The target was a small secreted protein from Pseudonocardia.

Target sequence: MRLPRSVGAIGASLTVLLVAGCGGDAEAVTWSDQVCGAMVAFRDTVSSAAAKVTATDTPAKVQELADFTGNAVTAAQGAIADLDAVGDPPVEGGDTVVTTLKQRMTVVRTTFATAKSQIDVVDVGGPDAEAALRSAVAPLQNLTSLPDPAATLEANPDLREALSAAPRCRDLRQDGAGG

Starting minibinder sequence: QSLLEKLKSSGSYWRKFWAILVLFIILLLIFEELKKEKKKKGGGNEEEFEEFEKIFKKAMKIFKEAMQ

Folding the sequences together gives this model.
């Protein structure tokens, strides 16, 4: 009967426990990198979409800003989906981090969706088209007051070291040091 | 380089990102108003207008590159 030998091989579970003990920090780094990756991907997508806004004449500017705000809505939706796809956090309070970031990205999505909605009704041939366009995009200024997503992870003491180690979390923080 | 890493670990990249984006959009919208004021005041020297437009587009390109 070969099952007793297979049962004896299960005793190698001690080796698995040692690997699991070492993997705790690595799991937090990987998880934090995925969370920060959602934010980096959003930033990069919006930056790329903004780079395509080149027109200076009113009809093309209206169209390109409508396209930009629509692309920003899609990017915010993608960030929310990416945050939903992040696995179970290996640290206490990780679910709160994800919930908080999703809530902020919902504000971002709603802000861009409202701007797009207002741009879409601009009368490009009207005498007030430029003023209407300015009014449509003015609320985007409120996004400058949103808290830093890296600060949300930093507030969790079990993620603080992971934040420093995760490449995409370092990317999020990099330009703030002024270096 | 411990000191350099401490300097890099502070500040808010996210707020800089939003500020640059908003500033870029404001500059884009103001450009057309500045063109209208220049035409009213200076009359229509086409070469002067084209030069102003080149300078503005170059500035906008620099802003877009800074955002990436």
């Amino acid at each position: 009967m070969r099952l007793p030998r297979s049962v004896g091989a299960i005793g190698a579970s001690l080796t698995v426990l040692l690997v699991a003990g070492c993997g705790g920090d690595a799991e937090a780094v990987t998880w934090s990198d995925q969370v920060c990756g959602a934010m980096v991907a959003f930033r990069d997508t919006v930056s790329s979409a903004a780079a395509k806004v080149t027109a200076t004449d009113t009809p093309a500017k209206v169209q390109e800003l409508a396209d930009f705000t629509g692309n920003a809505v899609t990017a915010a939706q993608g960030a929310i989906a990416d945050l939903d796809a992040v696995g179970d956090p290996p640290v206490e309070g990780g679910d709160t981090v994800v919930t908080t970031l999703k809530q902020r990205m919902t504000v971002v999505r709603t802000t861009f969706a409202t701007a797009k909605s207002q741009i879409d009704v601009v009368d490009v041939g009207g005498p007030d088209a430029e003023a209407a366009l300015r009014s449509a995009v003015a609320p985007l200024q409120n996004l400058t007051s949103l808290p830093d997503p890296a600060a949300t992870l930093e507030a969790n003491p079990d993620l603080r070291e992971a934040l420093s180690a995760a490449p995409r979390c370092r990317d999020l923080r990099q330009d703030g040091a002024g270096g | 380089q411990s000191l350099l890493e401490k300097l890099k670990s502070s500040g808010s990249y996210w707020r800089k990102f939003w500020a640059i984006l908003v500033l870029f959009i404001i500059l884009l919208l103001i450009f057309e108003e500045l063109k209208k004021e220049k035409k009213k005041k200076g009359g229509g020297n086409e070469e002067e207008f084209e030069e102003f437009e080149k300078i503005f587009k170059k500035a906008m390109k620099i802003f877009k590159e800074a955002m990436q």

All structures and changes in binding described here came from computation, not from experiment.

The first round made L21→M and K35→G in the binder's second helix, and predicted affinity decreased. L21 had packed against target F68, while K35 only grazed target T56. The variant could not be placed reliably on the target. Methionine is more flexible than leucine and glycine tends to destabilize helices, so either could have been responsible. The starting design remained the template, the best design so far and the basis for the next round.

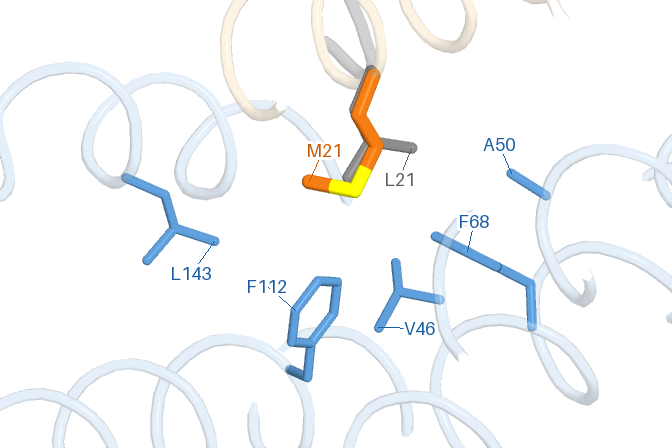
L21→M near target V46, A50 and F68, with the old side chain gray, the new one orange and target residues blue. Here and below, any dashes link polar atoms that lie close in one sampled model; the description keeps to bonds found in a majority of the models.

Round 2 paired F17→W with F49→L, and predicted affinity increased. F17 had rested on target R43 and V46. Tryptophan kept both, reached target F42 and hydrogen-bonded to target S47, as its larger ring and indole NH allow, although binder M67 lost its backbone hydrogen bond to S47. Position 49, in the third helix, had no lasting target contact with either residue. Tryptophan was thus the likelier contributor, though it was not tested alone. Both substitutions entered the template.

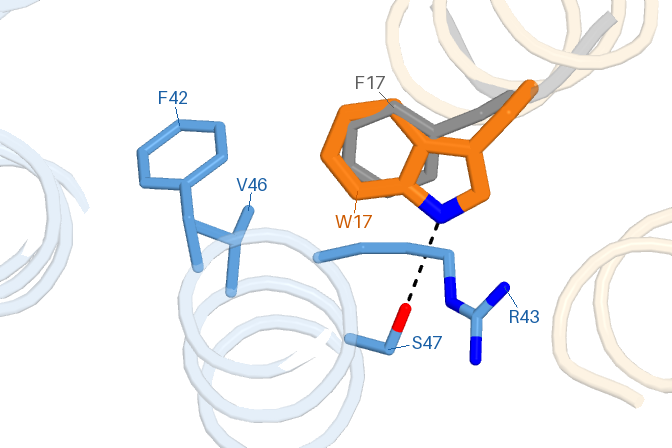
F17→W with target F42, R43, V46 and S47.

Y13→H and L21→F, in round 3, were expected to hurt binding. Y13 had lain against target R43 and Q174, and L21 against target F68. No dependable model of the new complex emerged. Histidine may have offered too little surface, or phenylalanine may have crowded the space beside F68.

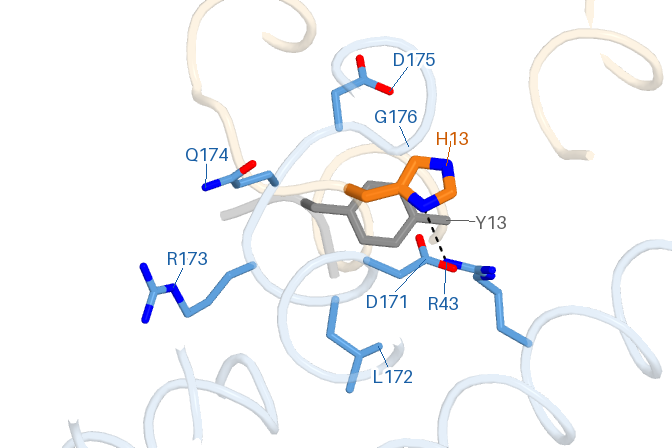
Y13→H with target R43 and the stretch from D171 to G176.

Round 4 tried V22→H with L29→Y and lowered predicted affinity. V22 had touched target L140 and Q141, and L29 had touched L133 and R134 along the same target helix. Both substitutions put larger, more polar rings in place of aliphatic side chains, which might have disrupted this packing, but the variant's position was too uncertain to tell.

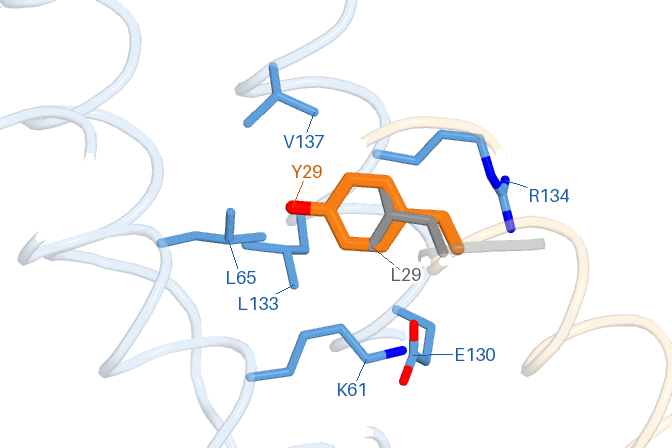
L29→Y among target K61, L65, E130, L133, R134 and V137.

In round 5, L29→Y was made alone, and predicted affinity fell. The binding mode was again unresolved. Tyrosine was therefore unfavorable by itself, perhaps because its rigid ring did not fit against target L133 and R134. The effect of V22→H remained unknown.

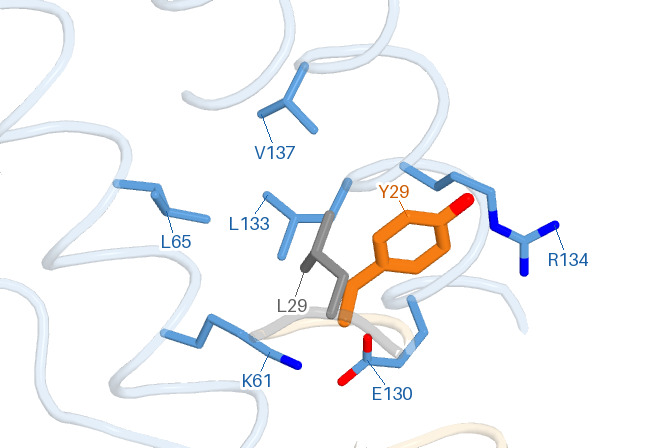
L29→Y as a single substitution, near target L133, R134 and V137.

Round 6 combined F24→Y and L29→R, which were expected to weaken binding. F24 had packed on target A50, where tyrosine would bring a hydroxyl to a nonpolar contact. Arginine at binder position 29 would put a long, positive side chain beside target L133 and the similarly charged R134. Without a trustworthy model of the complex, neither explanation could be confirmed.

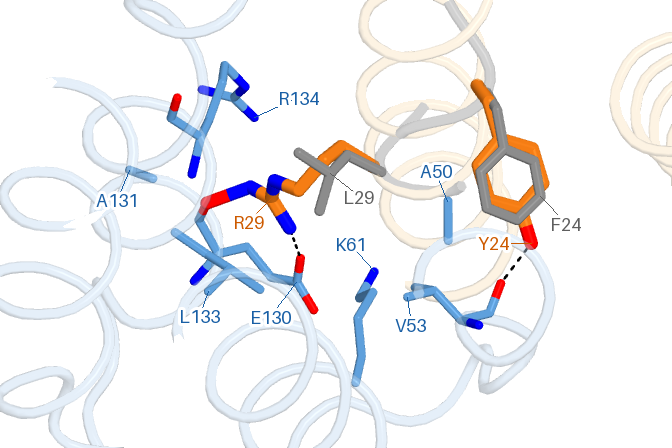
F24→Y and L29→R with target A50, V53, L133 and R134.

With W18→M and E32→L in round 7, predicted affinity decreased sharply, and the binder had no well-defined placement. W18 had nestled among target F42, V108, F112, L143 and T144, whereas E32 only brushed target T56, K61 and E130. The loss of tryptophan was the more plausible cause, since methionine, though hydrophobic, cannot cover the same area.

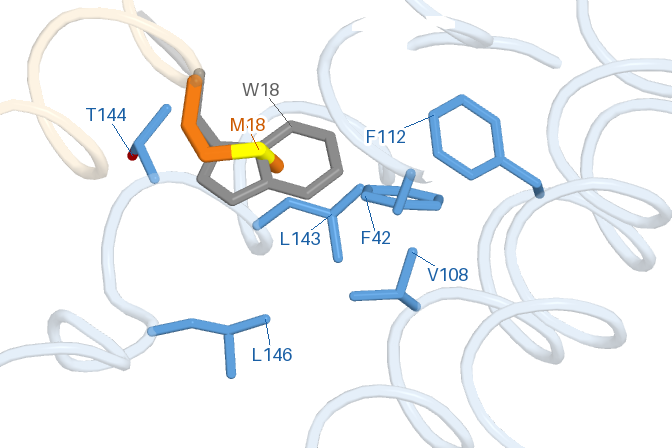
W18→M among target F42, V108, F112, L143 and T144.

Round 8 introduced F31→N and E32→S, and predicted affinity declined. F31 had packed on T56 in a target loop, with E32 at the fringe of the interface. The new contacts could not be established. The pair removed an aromatic surface and added residues less inclined to form a helix, either of which could have mattered.

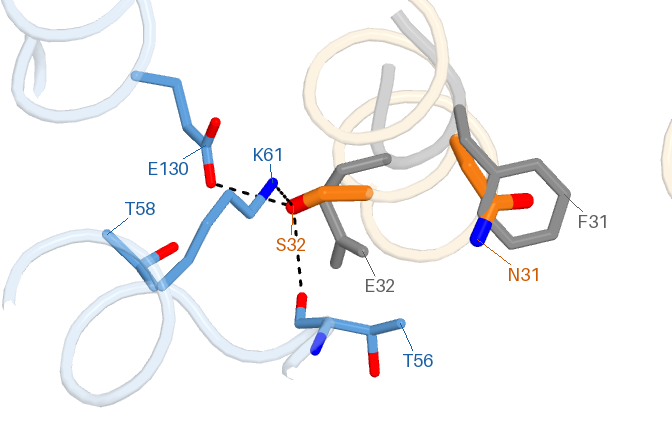
F31→N and E32→S near target T56, T58, K61 and E130.

L21→A and M67→D, in round 9, were expected to hurt binding severely. L21 had reached target F68, and M67, near the binder's C-terminus, had leaned on target S47. The modelling settled on no convincing arrangement. Alanine could have left a cavity, and aspartate put a charge where a nonpolar chain had been. Every replacement of L21 had come with a second substitution, so leucine's importance was suggested but not isolated.

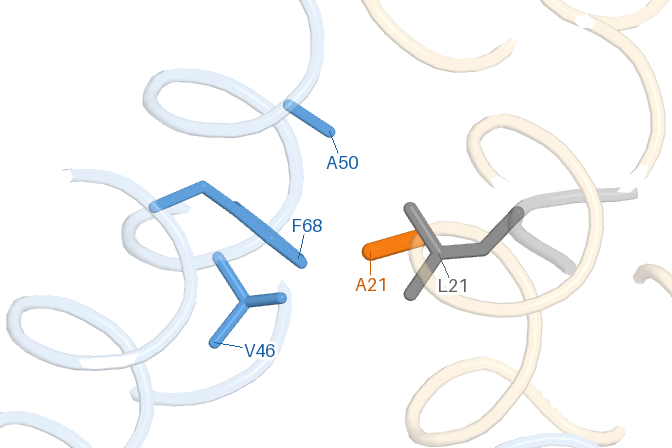
L21→A with target V46, A50 and F68.

Round 10 made L29→V alone, and predicted affinity increased. Valine kept leucine's contacts with target L133 and R134, added target V137, and formed a backbone hydrogen bond with target K61. Elsewhere, binder L21 gained target V46, binder I30 gained target R134, and binder M67 recovered its hydrogen bond to target S47. A smaller side chain may have let the helix settle closer, which would also fit the poorer predictions with tyrosine and arginine here. V29 joined the template.

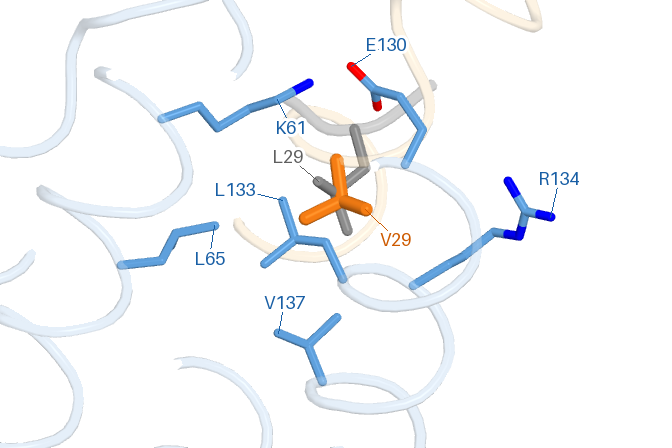
L29→V among target K61, L65, L133, R134 and V137.

Round 11 brought W18→Y together with K64→S, and predicted affinity dropped steeply. Tyrosine touched target L143, T144 and L146 but lost tryptophan's contacts with target F42, V108 and F112. Serine gave up the hydrogen bond from binder K64 to the backbone of target V53. New packing by binder W14, L28 and F56 did not compensate. As with methionine, a smaller residue seemed unable to fill the W18 pocket, though the loss at position 64 may also have contributed.

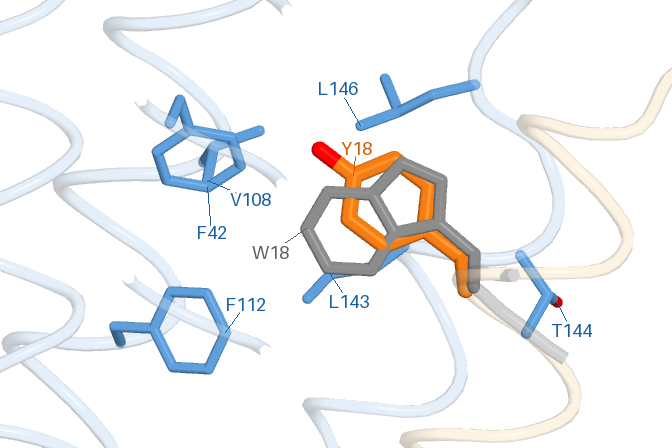
W18→Y with target F42, V108, F112, L143, T144 and L146.

For W14→D and A19→Y, in round 12, the result was a large decrease in predicted affinity. W14 had spanned target M39, F42, D148, P149 and L172, while A19 scarcely met target T144. The variant found no reliable binding position. Aspartate would remove a broad nonpolar surface and bring a negative charge near D148, a likely explanation, although the added bulk at position 19 could not be excluded.

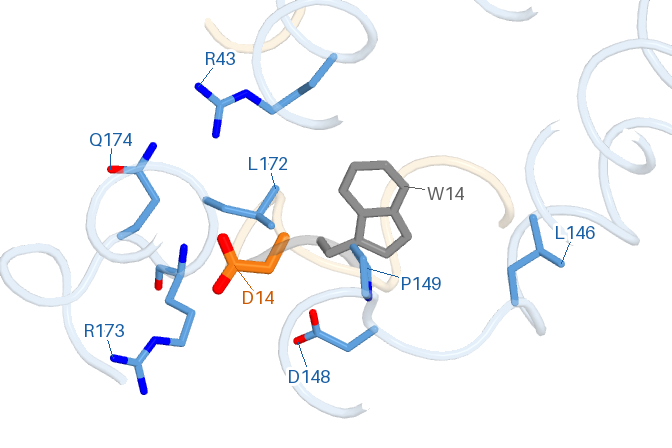
W14→D, with the variant laid onto the earlier design's pose, near target D148, P149 and L172.

Round 13 tested R15→Q and E33→K, leaving predicted affinity essentially unchanged. R15 had only skimmed target L146, whereas glutamine hydrogen-bonded to its backbone. Lysine turned the salt bridge between binder E33 and target R134 into an encounter of like charges. Binder L28 also gained target L65, and binder V29 lost its hydrogen bond to target K61. Gains and losses may have cancelled, or these polar contacts may have counted for little. The template was retained.

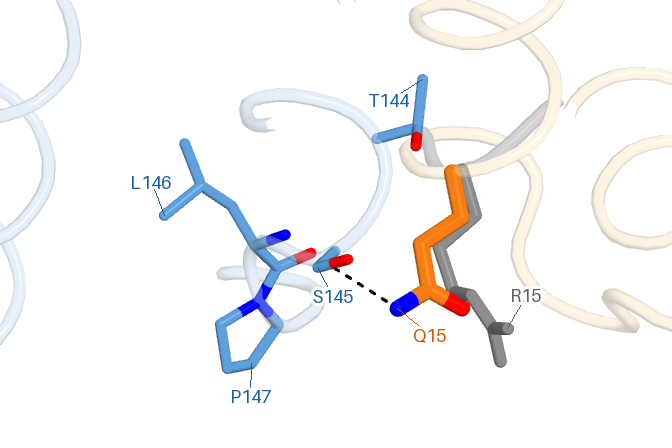
R15→Q beside target T144, S145, L146 and P147.

L28→M, in round 14, was expected neither to help nor to hurt appreciably. Methionine preserved the packing on target V53 and the backbone hydrogen bond with target K61, but exchanged packing on K61 for target T54. Binder K64 lost its hydrogen bond to target V53. The site apparently accepted either similarly sized nonpolar chain, and leucine stayed in the template.

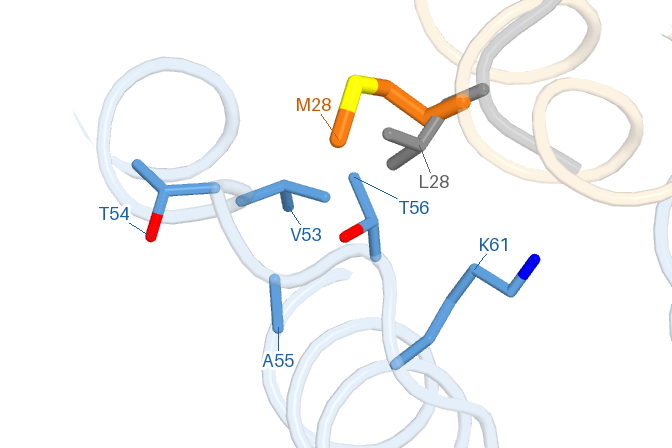
L28→M with target V53, T54, A55, T56 and K61.

Round 15 combined W17→Q with V22→H, and predicted affinity decreased greatly. W17 had covered target F42, R43 and V46 and hydrogen-bonded to target S47, while V22 had packed on target L140, Q141 and T144. How the variant would sit was unclear. Glutamine can donate a hydrogen bond but lacks the indole's broad face, and histidine might have been too bulky or polar for valine's place.

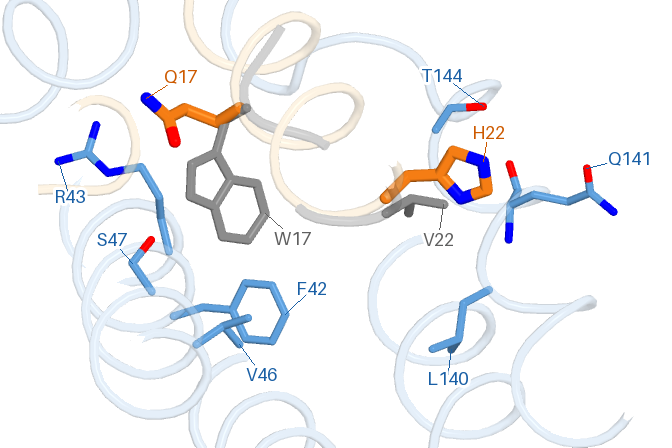
W17→Q and V22→H with target F42, R43, V46, S47, L140, Q141 and T144.

In round 16, S12→H and Q68→H reduced predicted affinity. S12, in the loop before the binder's second helix, had packed on and hydrogen-bonded to target D148, which histidine hardly reached. The binder's terminal residue merely swapped a glancing contact with target S47 for one with target Q174, and binder L28 gained target L65. Losing the short serine hydroxyl's bond to the carboxylate was the most evident explanation.

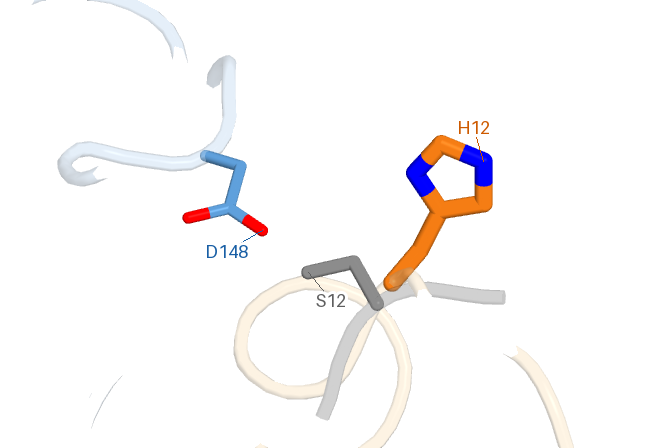
S12→H beside target D148.

K36→R and M67→L, in round 17, were expected to help binding. K36 had made no persistent target contact, but arginine formed a salt bridge with target E130. Leucine at binder position 67 kept the backbone hydrogen bond to target S47 and lost methionine's packing on target A50. The new charge pair or a less flexible side chain at 67 could have accounted for the gain. Both were carried into the template.

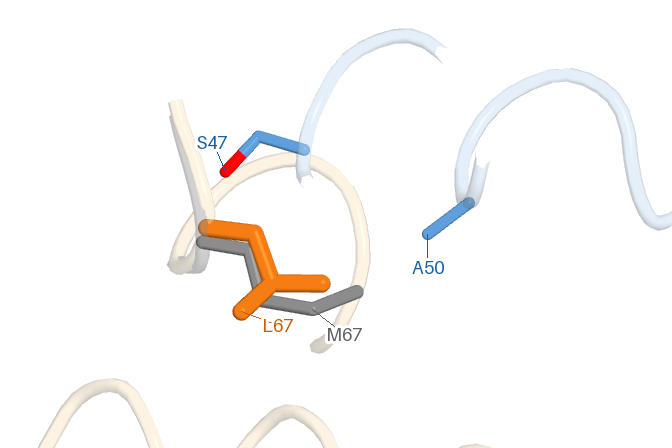
M67→L near target S47 and A50.

Round 18 made I30→T and K64→R, and predicted affinity rose. Threonine packed on target R134, as isoleucine had. Arginine kept lysine's contact with target A51 and its hydrogen bond to the backbone of target V53, lost the one to A51's backbone, and added packing on target A50 and T54. Its broad guanidinium group may have suited this junction of helix and loop.

The effects spread further. Binder K6 gained hydrogen bonds to target T144 and S145, and binder I25 traded target L65 for L140. The bond from binder V29 to target K61 disappeared, as did the salt bridge from binder R36 to target E130, which was evidently dispensable. Neither substitution could be credited alone, and both were kept.

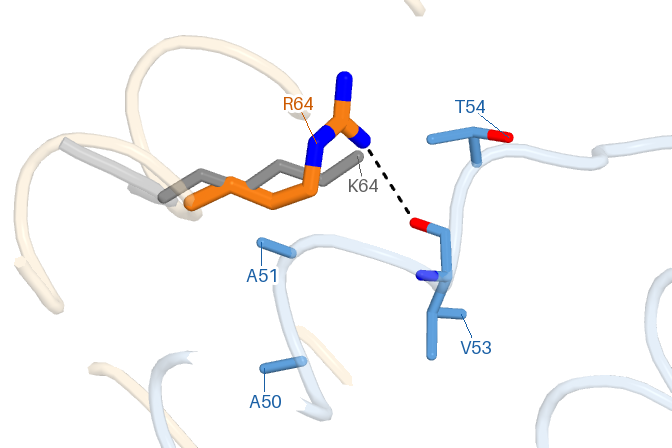
K64→R with target A50, A51, V53 and T54.

This variant was the best overall, with a confidently modelled interface and much higher predicted affinity than the starting design. It carried F17→W, L29→V, I30→T, K36→R, F49→L, K64→R and M67→L.

Final minibinder sequence: QSLLEKLKSSGSYWRKWWAILVLFIILLVTFEELKREKKKKGGGNEEELEEFEKIFKKAMKIFREALQ

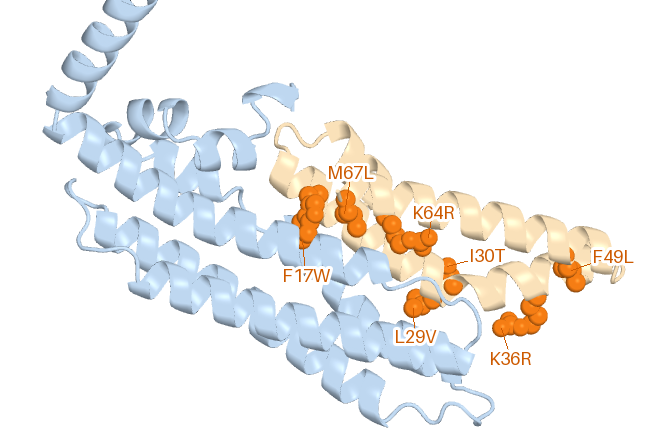
The whole final complex, with the target pale blue, the binder pale orange and the side chains that differ from the start as orange spheres.

For this target, the predictions favored an interface carried by the binder's second helix, with large aromatic side chains at one end. Binder W14 covered the patch around target M39, P149 and L172, W17 lay on target F42, R43 and V46 while bonding to S47, and W18 filled the pocket lined by target F42, V108, F112 and L143. Farther along, they favored aliphatic residues: leucine at 21 against target V46 and F68, valine at 22 against target L140, leucine or methionine at 28, and a compact valine at 29 against target L133, R134 and V137. The preference for V29 was the only gain traced to a single substitution.

Around this core, the favored designs kept binder Y13, F24 and F31 for packing, a small hydrogen-bond donor at 12 for target D148, and a long basic side chain at 64 reaching the backbone of target V53. Salt bridges at the rim appeared less important. The predictions argued against bulk at binder position 29 and, on the evidence of paired substitutions, against histidine at 12 or 22, resizing L21, and replacing any of the interface tryptophans with a smaller or more polar residue.